# Mutating a Minibinder Against the Acetoin Utilization Protein AcuB

Target, AcuB from Bacillaceae: MKIKTIMRTNVPTLTNTHTIEDAIALMESASIRHIPITNGDTAVIGIVSDRDIRDIRPSTLSVTKEATDFLQPVTKIMSTPVLTAHPDDDVQEVARLFFQHRVGCLPVVDNDRLAGLITESDMLYSLTKLLGADQPSSIIEVCVHNRPGQLADVATVFKKERINIVSAVAYPSKKADKYMLSFRVQTIDPRRIIAALQLAGYEVYNPPFPVLGGSNE

Starting binder: DDDDDDRDFYSFRRDGNLYAVLEYDYDGYRYVVILVVQRRGDSLLVSVYQFRIDPDGNVYYYYEEVIIR

Computed backbone of the complex, before any changes:
Amino acid sequence: MKIKTIMRTNVPTLTNTHTIEDAIALMESASIRHIPITNGDTAVIGIVSDRDIRDIRPSTLSVTKEATDFLQPVTKIMSTPVLTAHPDDDVQEVARLFFQHRVGCLPVVDNDRLAGLITESDMLYSLTKLLGADQPSSIIEVCVHNRPGQLADVATVFKKERINIVSAVAYPSKKADKYMLSFRVQTIDPRRIIAALQLAGYEVYNPPFPVLGGSNE
Amino acid sequence: DDDDDDRDFYSFRRDGNLYAVLEYDYDGYRYVVILVVQRRGDSLLVSVYQFRIDPDGNVYYYYEEVIIR
């Protein structure tokens, strides 16, 4: 999943000549929490967040906040140097940047130009979607002999039942010369597909883990 | 139209880990998805818990892991 497919575009920006008051006004008017700061209309030199503004009163400006304190440049409170991502980066690569650097947001830059913006929340939501966990699903495991064509044969049963496969993973079985095919499928009632797989001669498992305060069946 | 399908997504950091929570109702079931990002050596471990609560109140979960190198 490429960042260019999930990044926010048409991102409001400010320049190094803008004030903290300008940042507050833009955050309010555009309902945004992060603003890239440029040295004009091209290069990103920093980023300002609502947290950066909230934190300025005890340590960055005078001890008592005055109306004129917000007339100071945004560059006084912005995060710099700024980490950036590229539109062609994968969400997985960007997850490493967010985690390691503890940033809430990354400007997305292509050829020294701002192309977009991605937040930590956007990245995490994208991981949820990449893993198929944002949709109701069931996990069905099928034990097969280790020989060619087993995945294709099993998938034909899902096709005949008109059940969409979200993901498939193969791993060695505890039994010699057998593999487990683990399918995540778009159904909340797997009984029909389990029955169809069993009728086709497959050894089928639907292995939920037991959970809080409940009993299993 | 599924009026019981409320979706709520939020994220936070705690104890050096990233968390994301997705909650929704679908077809009489309640789902809670928890994603956890943790350091594992030079890599990241992404853990996914999917809780499914049936109409009788029984709770089931599914667990997966992915390594981001």

All structures and binding outcomes described here were computed, not measured.

## Trial 1

Introducing Ala20 to Gly, Tyr61 to Arg and Tyr62 to His improved predicted binding. The mutated sites did not explain this, since each lost contact. Arg61, for example, still lay against the target's Phe209 but gave up their backbone hydrogen bond. New packing by the binder's Ile34 and Tyr49 on the target's Leu212 may have compensated. All three mutations were kept.

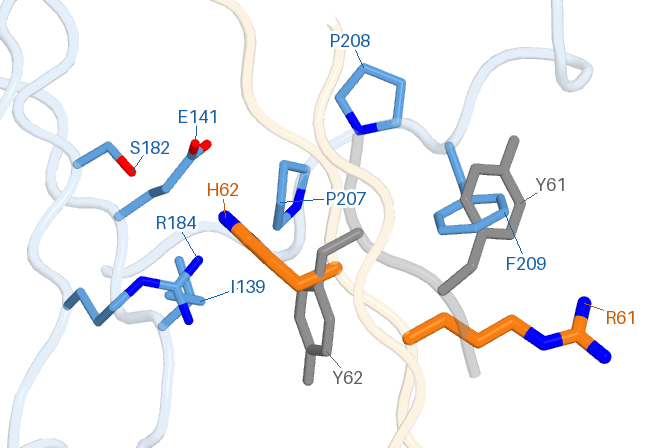
Tyr62 to His and Tyr61 to Arg near the target's Ile139, Pro208 and Phe209, with old side chains gray, new ones orange and target residues blue. These views use one predicted model apiece and draw its polar contacts as dashes; a bond that most other predictions lack is treated as absent in the text.

## Trial 2

With Tyr24 to Arg, Val33 to Tyr and Val37 to Met, predicted binding went down. Tyr33 and Met37 reached more of the target, but Arg24 lost the tyrosine's packing on the target's Asp134. The binder's Arg7 and Leu22 also let go of that loop residue, which probably outweighed the gains. The mutations were discarded.

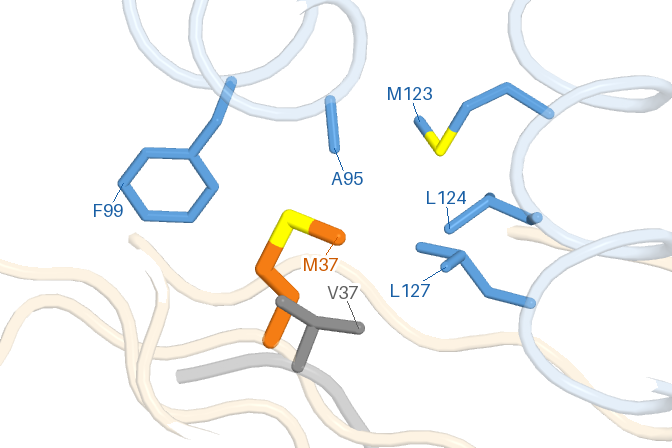
Val37 to Met beside the target's Ala95, Phe99 and Met123.

## Trial 3

Applied to the best design so far, Tyr26 to Trp, Val33 to Leu and Glu64 to Tyr were predicted to be highly detrimental. Tyr64 exchanged a salt bridge with the target's Arg184 for a hydrogen bond to the backbone of its Leu131. Trp26 left the target's Pro136, and the binder's Arg7 and Leu22 again released Asp134. None of the mutations was kept.

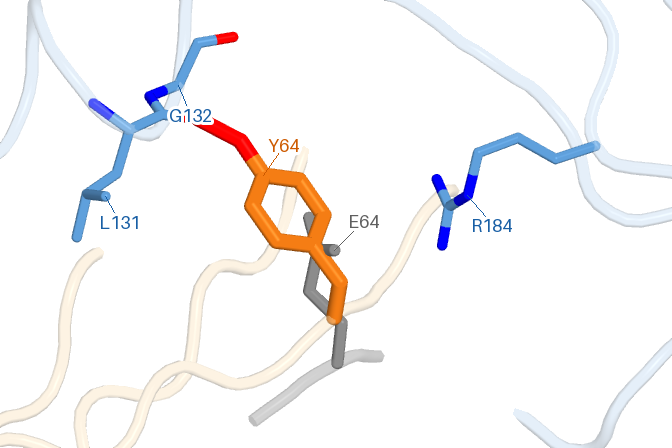
Glu64 to Tyr near the target's Leu131 and Arg184.

## Trial 4

The mutations Gln50 to Asp, Arg61 to Lys and Glu64 to Thr boosted predicted affinity. On the fourth strand, Gln50 had only brushed the target's Arg184, whereas Asp50 took over the salt bridge from neighboring Glu64. Both Asp50 and Thr64 packed on the target's Ile139, while Lys61 stayed on Phe209. Preserving the charge pair while adding packing probably helped, and this became the best design so far.

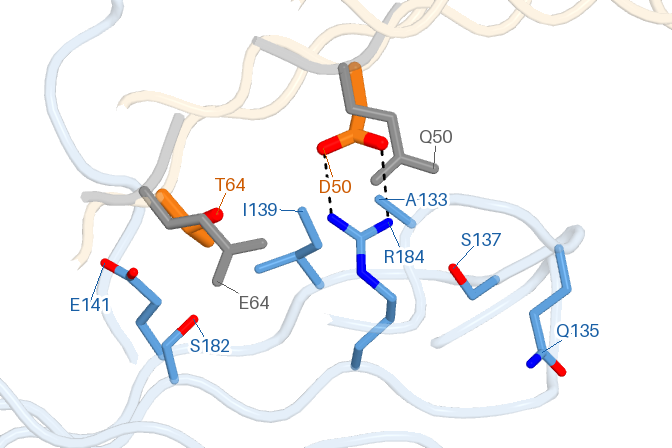
Gln50 to Asp and Glu64 to Thr beside the target's Ile139 and Arg184.

## Trial 5

Introducing Ser11 to Ala, Tyr31 to Phe, Asp50 to Gln and Lys61 to Glu brought a steep decline in predicted binding. Neutral Gln50 could offer the target's Arg184 only a hydrogen bond, leaving it without a salt bridge. Ala11 lacked the hydroxyl that had bonded to the target's Ser121, and Glu61 slipped off Phe209. Phe31 preserved the packing on Pro136 and seemed the least likely cause. The set was dropped.

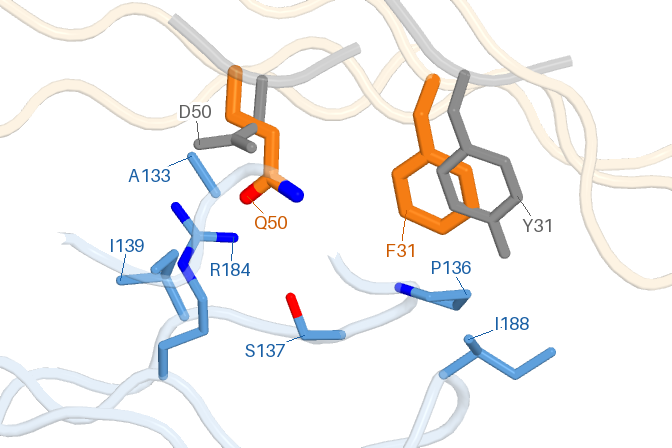
Asp50 to Gln and Tyr31 to Phe near the target's Arg184 and Pro136.

## Trial 6

With Tyr19 to Lys, Val37 to Leu and Phe51 to Val, predicted binding stayed about level. The longer Leu37 reached beyond the target's Phe99 to its helical residues Leu124 and Leu127, while Val51 lost the ring's contact with Phe209. Position 19 hardly met the target either way. Gains and losses may have cancelled, and the best design so far stood.

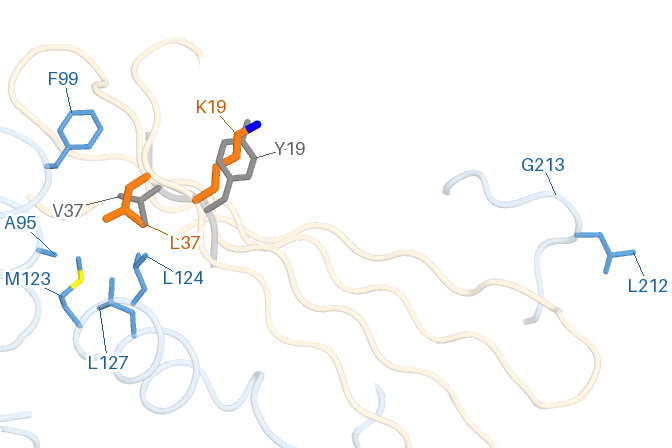
Val37 to Leu and Tyr19 to Lys near the target's Phe99, Leu124 and Leu127.

## Trial 7

Leu22 to Ile, Arg40 to Asp and Arg52 to Ile were together predicted to be detrimental to binding. Ile22, branched closer to its backbone, held the target's Asp134 but lost Tyr125. Nonpolar Ile52 could not replace the arginine's hydrogen bond to the backbone of the target's Ile188. Position 40 had no lasting contact before or after. The mutations were not retained.

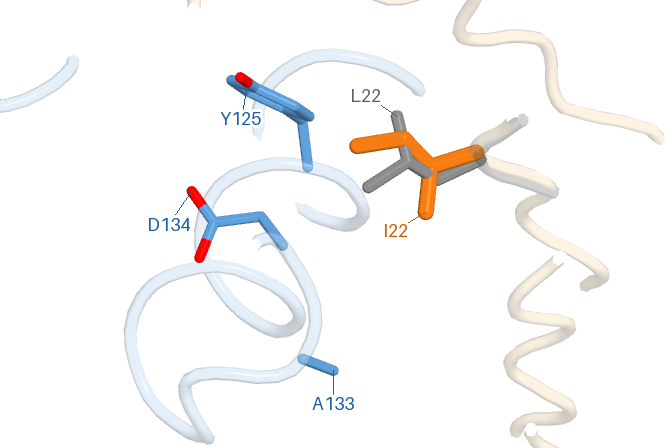
Leu22 to Ile beside the target's Tyr125 and Asp134.

## Trial 8

The mutations Ser11 to Tyr, Tyr24 to Ser and Gln38 to Val severely compromised predicted affinity. Tyr11 replaced the hydrogen bond to the target's Ser121 with bulky packing against that helix, and the binder shifted. Ser24 was apparently too short to reproduce the tyrosine's packing on the target's Asp134 and Pro136 or its backbone bond at Gln135. Position 38 remained peripheral. The set was discarded.

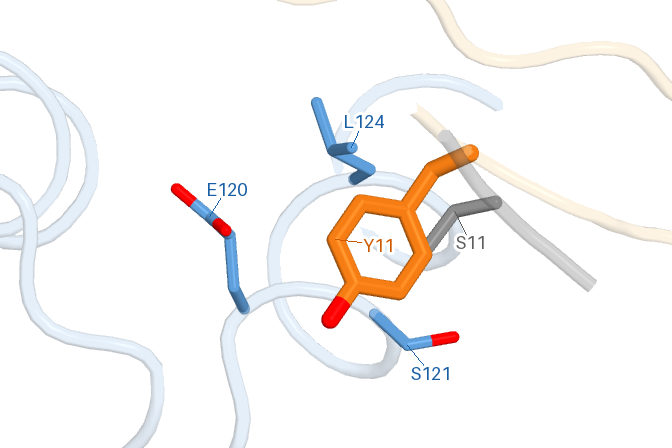
Ser11 to Tyr against the target's Glu120, Ser121 and Leu124.

## Trial 9

Introducing Leu35 to Tyr, Val37 to Pro, Arg40 to Lys and Arg69 to Tyr caused a large decline in predicted binding. Tyr35 and Pro37 touched more target residues, but proline lacks a backbone NH and may have disturbed the third strand. The binder's Arg13 lost its hold on the target's Phe98 and Arg102, and terminal Tyr69 lost the backbone bond to Arg96. None was carried forward.

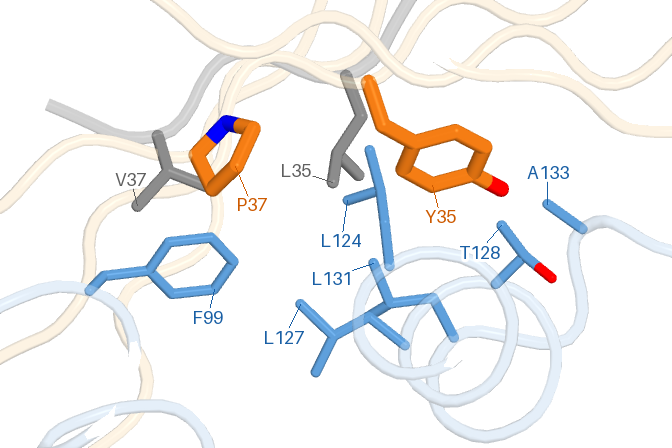
Leu35 to Tyr and Val37 to Pro facing the target's Phe99, Leu124, Thr128 and Leu131.

## Trial 10

With Tyr31 to Ser, Ile34 to Leu and Leu44 to Val, predicted binding fell sharply. Ser31 no longer covered the target's Pro136, and Leu34 left its Leu212. The shorter Val44 retained the target's Phe99 but not Ala95 or Arg96. The loss of nonpolar packing at every mutated site probably accounted for the fall, and the set was dropped.

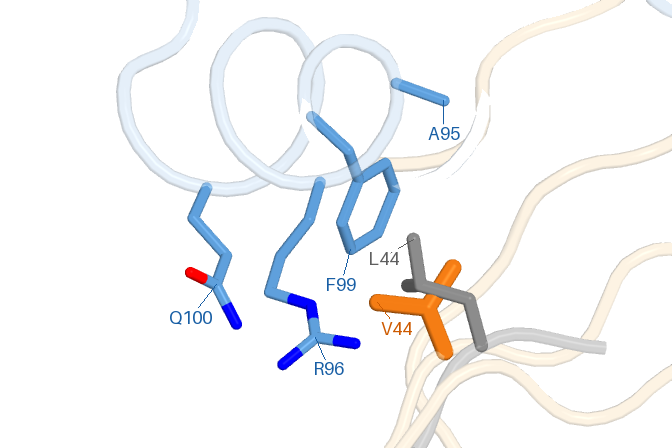
Leu44 to Val beside the target's Ala95, Arg96 and Phe99.

## Trial 11

Applied together, Leu22 to Gln, Tyr31 to Arg and Val46 to Phe were predicted to be very detrimental. Polar Gln22 and charged Arg31 gave up packing on the target's Tyr125, Asp134 and Pro136. Phe46 gained the target's Ala95, Leu127 and Leu131, but its bulk may have displaced the binder, which shifted and lost hydrogen bonds from Arg7 and Ser11. The best design so far was unchanged.

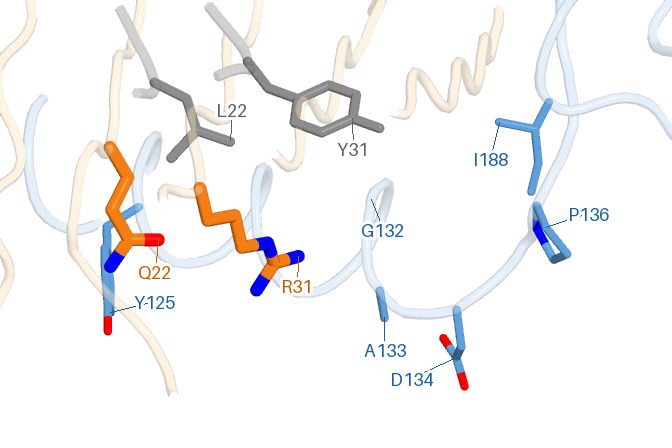
Leu22 to Gln and Tyr31 to Arg near the target's Tyr125, Asp134 and Pro136.

## Trial 12

The mutations Tyr31 to Phe, Lys61 to Tyr, His62 to Tyr and Arg69 to Glu raised predicted affinity. The binder shifted, and its restored Tyr61, joined by Val59, formed backbone hydrogen bonds with the target's Phe209 and Val211, much as strands pair in a sheet. Tyr62 packed on the target's Ser138, Ile139 and Pro208 and bonded to Asn206. Phe31 added Ile188 to its contact with Pro136, while Glu69 kept the backbone bond to Arg96. The strand pairing was a plausible source of the gain, though no mutation was tested alone. All four were kept.

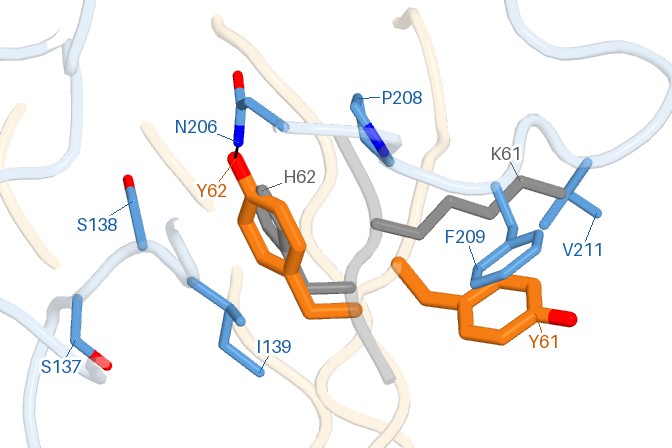
His62 to Tyr and Lys61 to Tyr near the target's Ile139, Asn206, Phe209 and Val211.

## Trial 13

Introducing Phe31 to Trp, Asn58 to Val and Tyr63 to Asp produced a large drop in predicted binding. The mutated sites explained little, since Trp31 still packed on the target's Pro136 and Ile188 and the other two were marginal. The binder's Phe51 and Val59 lost their packing on the target's Val211, perhaps because aspartate, a poor strand former, unsettled the fifth strand. The set was discarded.

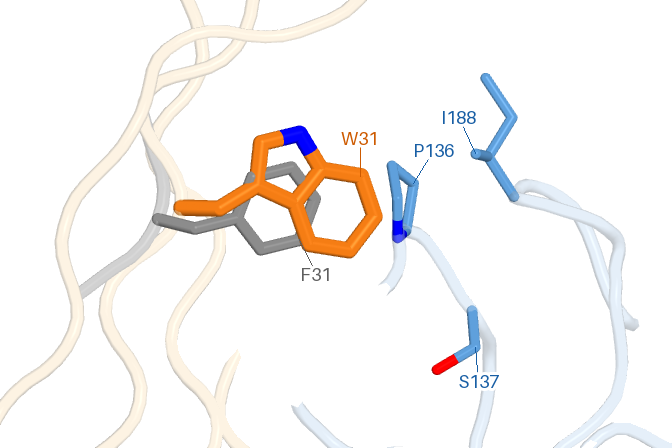
Phe31 to Trp against the target's Pro136 and Ile188.

## Trial 14

With Phe9 to Leu, Asp56 to Leu and Val66 to Met, predicted binding barely moved. Leu9 covered the target's Ser121, Leu124 and Tyr125 as the ring had, suggesting that a nonpolar side chain sufficed. Met66 reached past the target's Leu131 to Gln92 and Leu130 without evident benefit, and position 56 stayed clear of the interface. The mutations were not adopted.

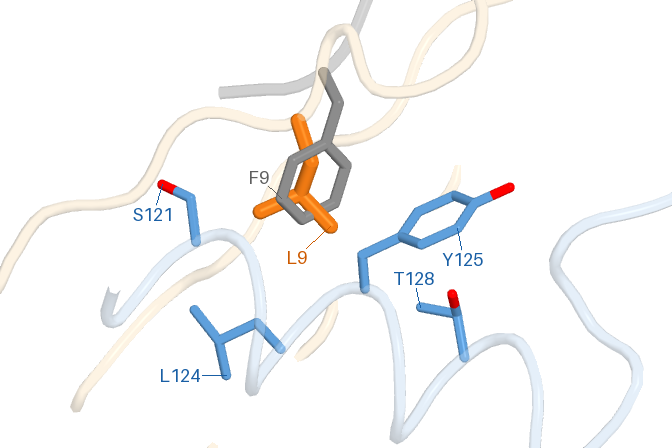
Phe9 to Leu against the target's Ser121, Leu124 and Tyr125.

## Trial 15

Ser11 to Tyr, Leu22 to Asn, Asp42 to Trp and Tyr62 to Leu were together predicted to be severely detrimental. The binder could not be placed reliably, so its new contacts were unknown. The replaced residues had held the target's Ser121, Tyr125, Arg96 and Asn206, among others, and disturbing such scattered anchors at once may have been too much. None of the mutations was kept.

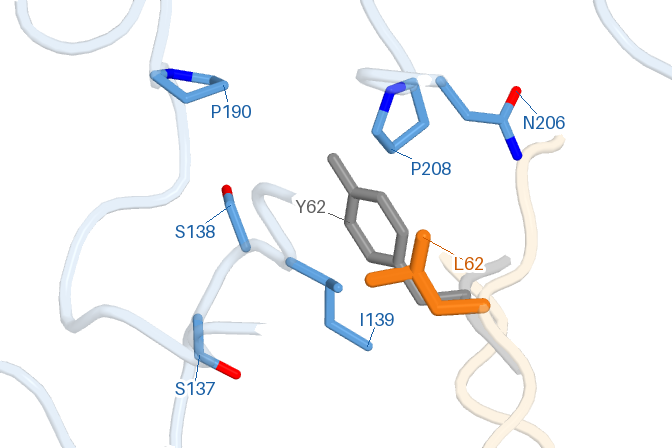
Tyr62 to Leu, shown with the target's Ser138, Ile139, Asn206 and Pro208.

## Trial 16

The mutations Arg7 to Ala, Leu22 to Phe, Tyr60 to Phe and Glu69 to Arg weakened predicted affinity. Ala7 could not supply the hydrogen bond to the backbone of the target's Asp134, and Phe60 loosened on its Pro208. Phe22 and Arg69 preserved their predecessors' contacts, making the other two the likelier causes. The set was dropped.

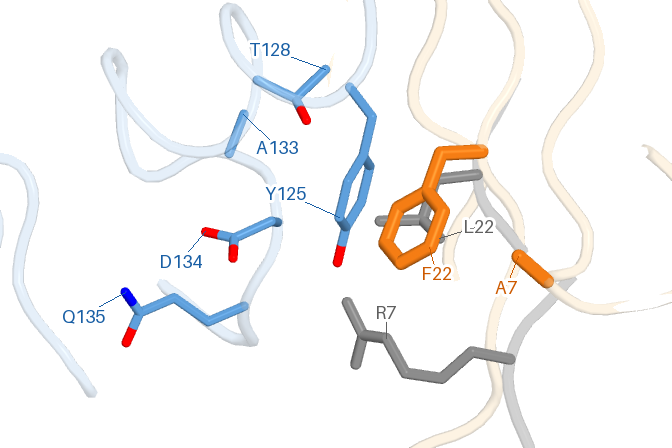
Leu22 to Phe and Arg7 to Ala near the target's Tyr125 and Asp134.

## What the predictions favor

The best design overall came from Trial 12 and was predicted to bind far better than the start, with a confidently modelled interface. It carried Ala20 to Gly, Tyr31 to Phe, Gln50 to Asp, Glu64 to Thr and Arg69 to Glu.

Final binder: DDDDDDRDFYSFRRDGNLYGVLEYDYDGYRFVVILVVQRRGDSLLVSVYDFRIDPDGNVYYYYTEVIIE

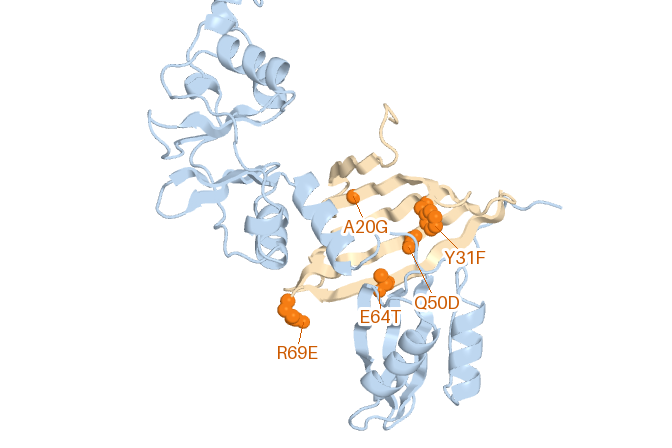
The final complex, with the target pale blue, the binder pale orange and side chains that differ from the start as orange spheres.

Because mutations came in groups, each preference was an inference. Against the target's helices, the predictions favored nonpolar side chains at binder positions 9, 18, 22, 35, 37 and 44, with a small hydrogen-bonding serine at 11 and Arg13 paired with the target's Glu120. Around the target's Asp134 and Pro136, they favored Arg7 and aromatic rings at binder positions 24, 26 and 31. The target's Arg184 called for an acidic partner, supplied by Asp50. Along the target's stretch from Asn206 to Val211, the best design used backbone pairing through Val59 and Tyr61, supported by the rings of Tyr60 and Tyr62.

The changes to avoid were those that released the target's Asp134 or left its Arg184 without a salt bridge, along with tyrosine at binder position 11, polar residues at 22, serine or arginine at 24 or 31, and proline within a strand. Larger side chains often touched more of the target without improving predicted binding.